Side-chain requirements for a minibinder against phosphoribosyl-ATP pyrophosphohydrolase

A surface crowded with glutamates is hard to cover, because carboxylates that lose their water need new polar partners. The largely helical site considered here, on bacterial phosphoribosyl-ATP pyrophosphohydrolase, mixes such acids with leucines, isoleucine and occasional basic residues. All structures and binding effects described below are predicted by computation, not measured.

Target sequence: MTYSEKLEGTKINYPFDEWYEAYNSGLDQYTDENCDRAKIILDNLIEKLISLEETAPEEEKIGLFEEAVELLNILNEENDGSLIETSESKHLYALFDQIAIAAGLNPEKYGEGKGIASEWSEW

Starting binder sequence: SNEEIKEELEAFMDDARSELLKSGRELSKENKGNPIFALDIISEMFDVYNAQRREVNEIKEALDQ

Co-folded model of the target and the binder:
């Protein structure tokens, strides 16, 4: 699989269909707007990693993960922490690690083994 | 020395990152009623920061040659 294909393939692990459905189950914080923004943050991470290219320095790739996680911190804070709680946090940690592996990184080098997102996550 | 220059560049990048995050959080607080606006601006600030990081990395590579 090519670098681009590996990165695009990680989208199968997006949690956002479940978030959209949660609204219909009475979880009012999962508005289309909030779900769309969270999805855009992840889509942009993947697009930027592809544009940066496989041979880019590890430090530059790490900066893109930092951006995505910090934007999620802000989105979650704007919703009083209600979008990303324990279940969502575990899912996102795994997703970020899958993206990191697809980008050619070793997520065990970050967050003291808790996953790359844990370097910056507030959730 | 080249090592001193690299250290100064990294200190600059550390300061820029700290200012970005502080500004982003303040912008988010000031715009709680319009969260799309805050997130869009902070994403643009990260784009500028990432471009600066790339420039610094190029300079550091040149200093190693």
């Amino acid at each position: 699989m090519t670098y681009s294909e590996k990165l695009e393939g990680t989208k199968i692990n997006y949690p956002f269909d479940e978030w959209y459905e949660a609204y219909n189950s009475g979880l009012d914080q999962y508005t289309d707007e909030n779900c769309d923004r969270a999805k855009i943050i992840l889509d942009n991470l993947i697009e930027k990693l592809i544009s940066l290219e496989e041979t880019a320095p590890e430090e530059e790739k790490i900066g893109l993960f930092e951006e995505a996680v910090e934007l999620l911190n802000i989105l979650n804070e704007e919703n009083d922490g209600s979008l990303i709680e324990t279940s969502e946090s575990k899912h996102l940690y795994a997703l970020f690690d899958q993206i990191a592996i697809a980008a050619g990184l070793n997520p065990e080098k970050y967050g003291e083994g808790k996953g790359i997102a844990s370097e910056w996550s507030e959730w | 020395s080249n090592e001193e220059i690299k250290e100064e560049l990294e200190a600059f990048m550390d300061d820029a990152r700290s200012e970005l995050l502080k500004s982003g959080r303040e912008l988010s607080k000031e715009n709680k009623g319009n969260p799309i606006f805050a997130l869009d601006i902070i994403s643009e600030m990260f784009d500028v920061y990432n471009a600066q990081r790339r420039e610094v990395n190029e300079i550091k590579e040149a200093l190693d040659q």

The binder meets the site with two helices. Each design adds mutations to the baseline, the best binder up to that point, which is initially the starting sequence. Mutations always refer to the binder.

The first design is R17W+A38K. Binder R17 lies against target E66 and forms a salt bridge with it, while A38 has no stable contact. By the model, the result is far less likely to bind, and no reliable complex emerges. Losing the charge pair is a plausible cause, though the two mutations are not separated.

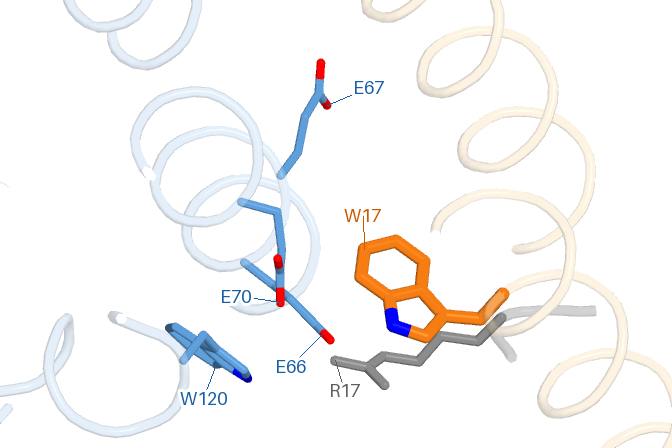
R17W with target E66, E67, E70 and W120, showing the old side chain in gray, the new one in orange and target residues in blue. Throughout, dashed lines are the polar contacts of just the one model drawn; the text follows the consensus of the predictions, so the two can differ.

In P35H+D47E, the original proline rests on target R37, and the aspartate pairs with target K48 while sitting near the like-charged E67. The predicted likelihood of binding is essentially unchanged. Binder H35 touches target E78 instead, and E47 keeps the bridge to K48, suggesting that either acid can serve there. Neither mutation is kept.

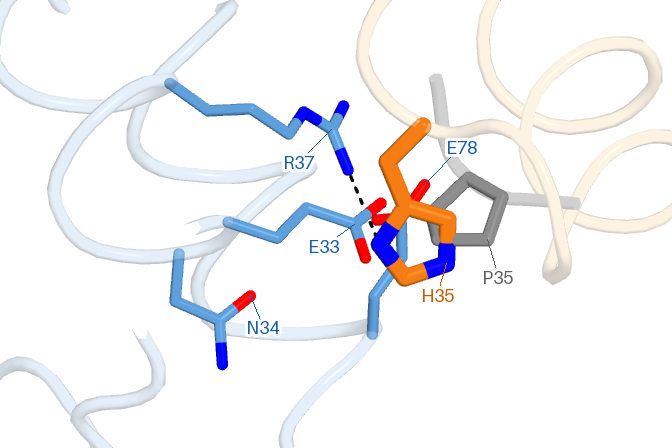
P35H with target E33, N34, R37 and E78.

P35A+F46D replaces the same proline along with a second-helix phenylalanine that lies across target E67 and E70. Binding becomes much less likely in the model, which cannot place the binder with confidence. An aspartate facing two glutamates probably trades packing for repulsion, although P35A may contribute.

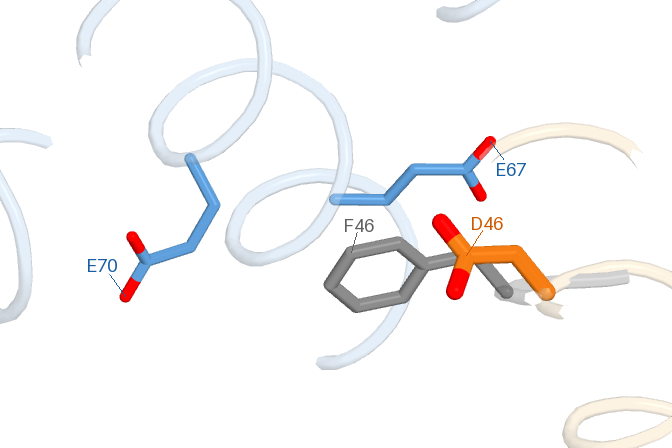
F46D, laid onto the baseline pose, with target E67 and E70.

K32N alters a binder loop residue with no consistent partner on the target. The model finds this design about as likely to bind as the baseline, which stays in place. The asparagine also finds no partner, so the position appears to matter little.

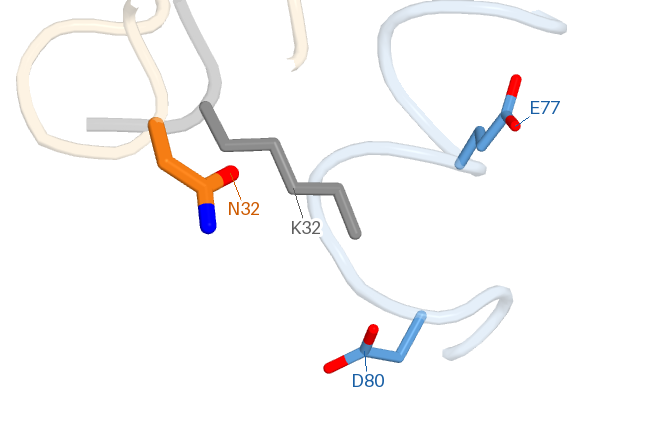
K32N with target E77 and D80.

F46N changes only the ring that covers target E67 and E70. This design is far less likely to bind, by the model, and has no dependable bound pose. Because asparagine is neutral, added charge is not needed to disrupt this position; losing the broad aromatic surface seems sufficient.

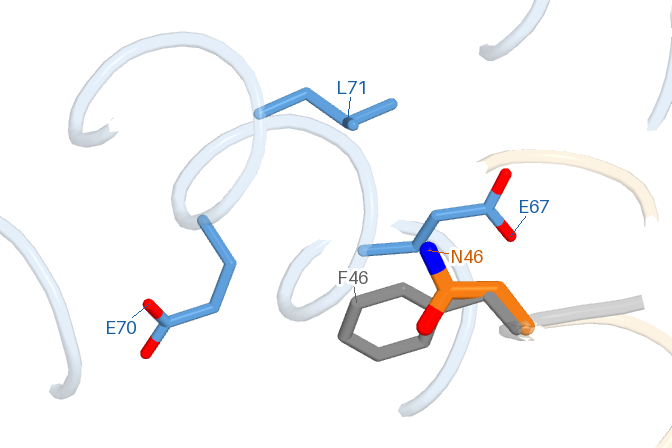
F46N with target E67, E70 and L71.

R17A+I36K replaces the arginine paired with target E66 and an isoleucine that only grazes target R37. The model rates the pair less likely to bind. Binder A17 makes no lasting contact, while K36 lies against R37. The missing salt bridge or the meeting of two positive side chains could be responsible.

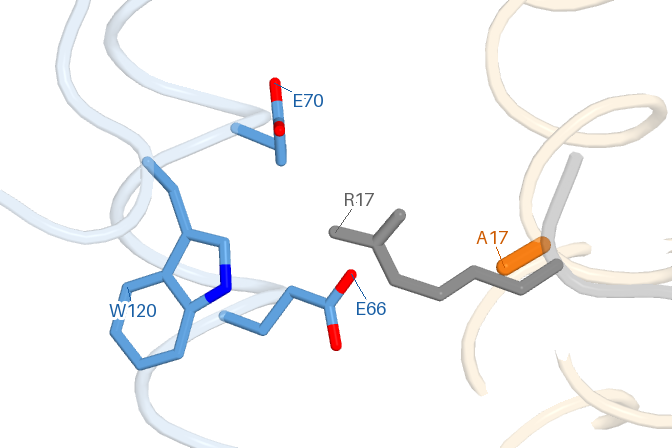
R17A with target E66, E70 and W120.

Next is S28R+R53K. Binder S28 hydrogen-bonds to target E78, and R53 has no steady partner in this baseline. Binding is predicted to be less likely. Binder R28 bridges to E78 and touches target I74 but approaches the positive target R37. Binder K53 pairs with target E66, and binder E61 comes near target E59. The like-charge encounters may outweigh the new salt bridges.

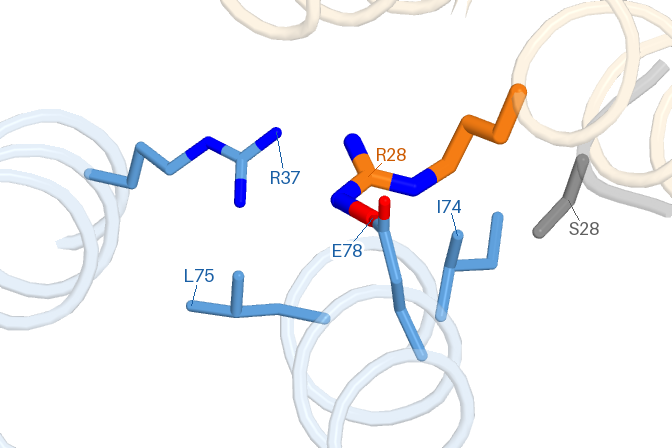
S28R with target R37, I74, L75 and E78.

F46W exchanges the phenyl ring over target E67 and E70 for an indole. By the model, this design is far more likely to bind, and it becomes the baseline. The tryptophan keeps both contacts and extends to target E66. Elsewhere, binder D40 gains a salt bridge with target R37 as binder P35 leaves that residue. Glutamates offer methylene groups beneath their charged tips, and the larger ring probably covers these more fully.

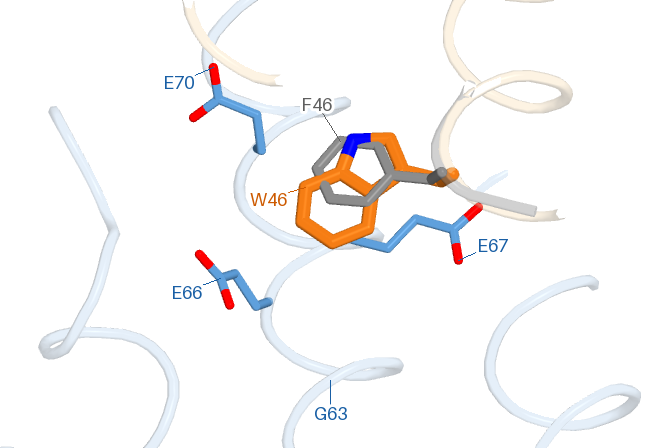
F46W with target G63, E66, E67 and E70.

F37L+W46F changes a binder residue with no regular target contact and reverts the tryptophan spanning target E66, E67 and E70. The modelled likelihood of binding falls sharply. Binder L37 remains uninvolved, F46 no longer reaches E66, and several other contacts shift, with binder L39 losing target I74. This mirrors the preceding result and points to the smaller ring, without excluding an effect of F37L.

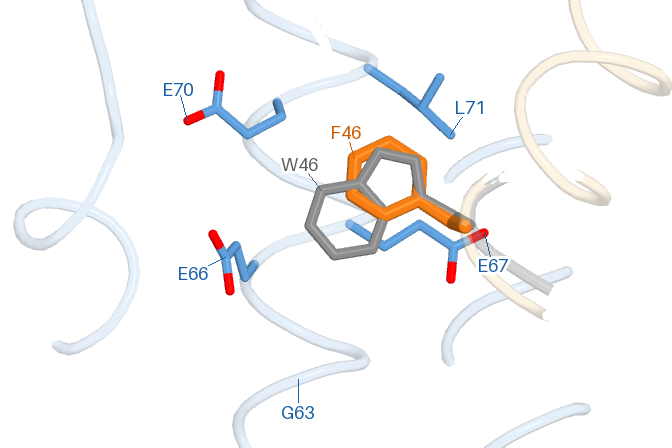
W46F with target G63, E66, E67, E70 and L71.

L39M concerns a second-helix leucine seated among target R37, L71, I74 and L75. The model sees no appreciable difference, and leucine is retained. Methionine keeps R37 and L75 but exchanges L71 and I74 for target I41, apparently an even trade within this mostly nonpolar patch.

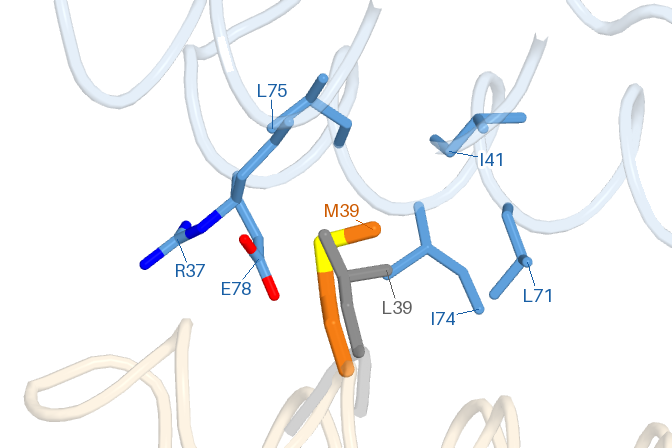
L39M with target R37, I41, L71, I74 and L75.

Y49L+N50F alters neighbors on the second helix: Y49 has no persistent target contact, and N50 hydrogen-bonds to target E67. Together they make binding far less likely, by the model. Binder F50 lies against target L52, E60 and L64, while L49 stays out of contact. The lost hydrogen bond or a structural role for the tyrosine could matter, but the contacts do not settle the cause.

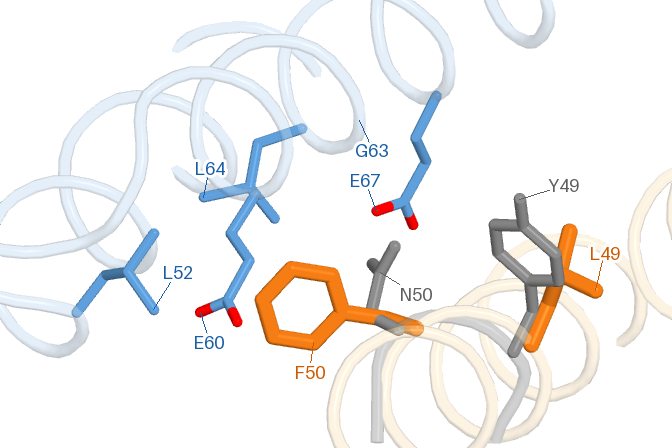
Y49L+N50F with target L52, E60, G63, L64 and E67.

S28R now appears alone, replacing the serine bonded to target E78. The design comes out less likely to bind in the model. The new arginine touches target I74 and pairs with E77, while binder R25 loses both of those contacts and its bridge to target E70. The two arginines seem to compete for one stretch of surface.

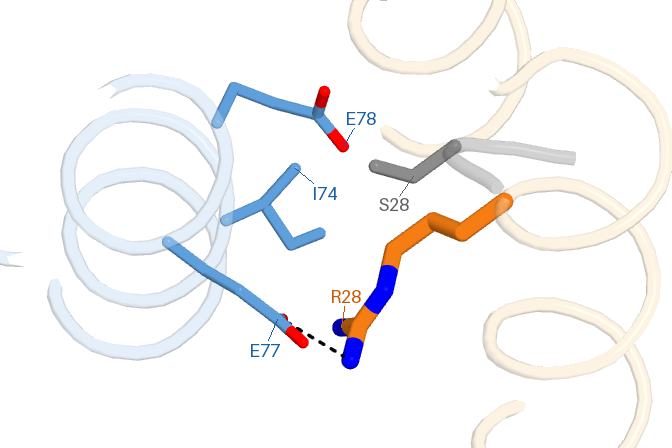
S28R with target I74, E77 and E78.

In R25T+L39I, the original arginine bridges to target E70, E77 and E122 and leans on I74, while the leucine contacts target R37, L71, I74 and L75. The model judges binding much less likely. Binder T25 holds no contact, and I39 loses L71. Removal of the salt-bridge network is probably the larger cost, although neither mutation is tested alone.

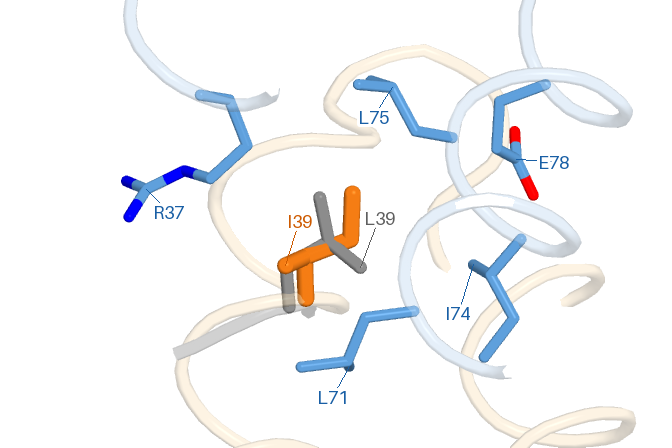
L39I with target R37, L71, I74, L75 and E78.

R17K+N50F replaces the arginine paired with target E66 and the asparagine bonded to target E67. This combination is more likely to bind, by the model, and both mutations join the baseline. Binder K17 preserves the packing and salt bridge at E66, F50 settles against target G63, L64 and E67, and binder R54 leaves target E60. Glycine's lack of a side chain may give the ring room. F50 sits differently here than in Y49L+N50F, so its value may depend on the accompanying mutation, and the gain belongs to the pair.

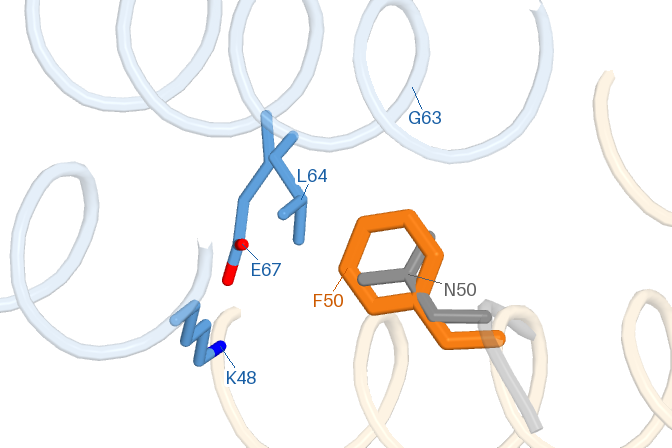
N50F with target K48, G63, L64 and E67.

D14S removes a first-helix acid that has no stable target contact. Predicted binding is about as likely as before, and the baseline stands. Serine also makes no contact, so this position may be too distant for its charge to matter much.

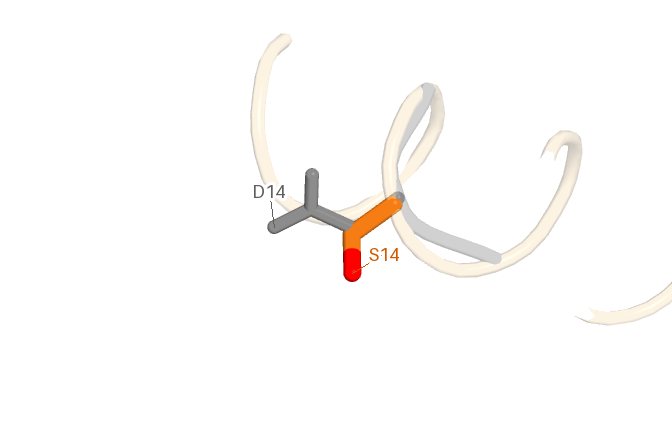
D14S, with no target residue near enough to be drawn.

D40F+R53Q replaces two salt-bridging residues: in this baseline, binder D40 pairs with target R37, and R53 lies along and pairs with target E59. The model finds binding neither clearly more nor less likely, and the mutations are not adopted. Binder F40 touches target I40, Q53 stays against E59, and contacts around binder P35 and L39 rearrange. New packing may offset the lost bridges, or those bridges may contribute little.

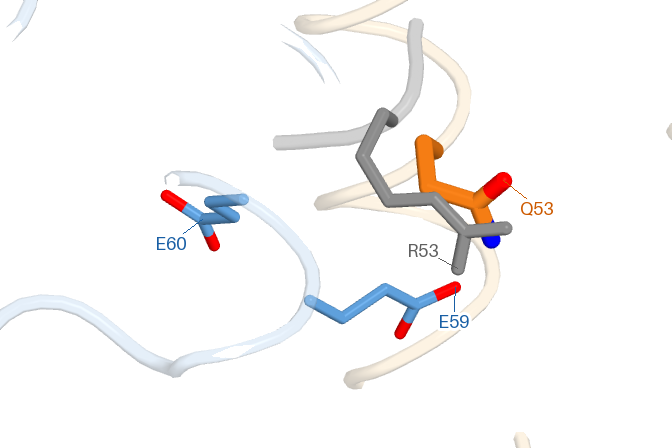
R53Q with target E59 and E60.

The best design overall is R17K+F46W+N50F, which has a confidently predicted interface and is far more likely to bind than the starting sequence, by the model.

Final binder sequence: SNEEIKEELEAFMDDAKSELLKSGRELSKENKGNPIFALDIISEMWDVYFAQRREVNEIKEALDQ

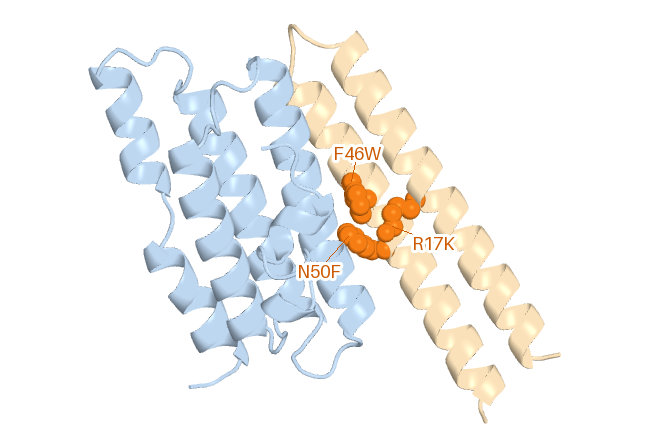
The whole final complex, with the target in pale blue, the binder in pale orange and the side chains that differ from the start as orange spheres.

For this target, the predictions favor aromatic packing flanked by well-placed positive charge. The clearest preference is tryptophan at binder position 46, across target E66, E67 and E70. On the first helix, they favor a basic residue at 17 facing target E66, arginine at 25 among target E70, E77 and E122, and a small hydrogen-bonding serine at 28 beside target E78. Leucine or methionine at binder position 39 suits the patch around target L75. Phenylalanine at 50, over target G63 and L64, is favored when combined with binder K17 and an intact Y49, and either acid at 47 can pair with target K48.

The predictions disfavor small polar residues at binder position 46, arginine at 28, and designs that remove the positive charge at 17 or 25. Even on so acidic a surface, an added salt bridge is not expected to help if it displaces an existing network or brings like charges together.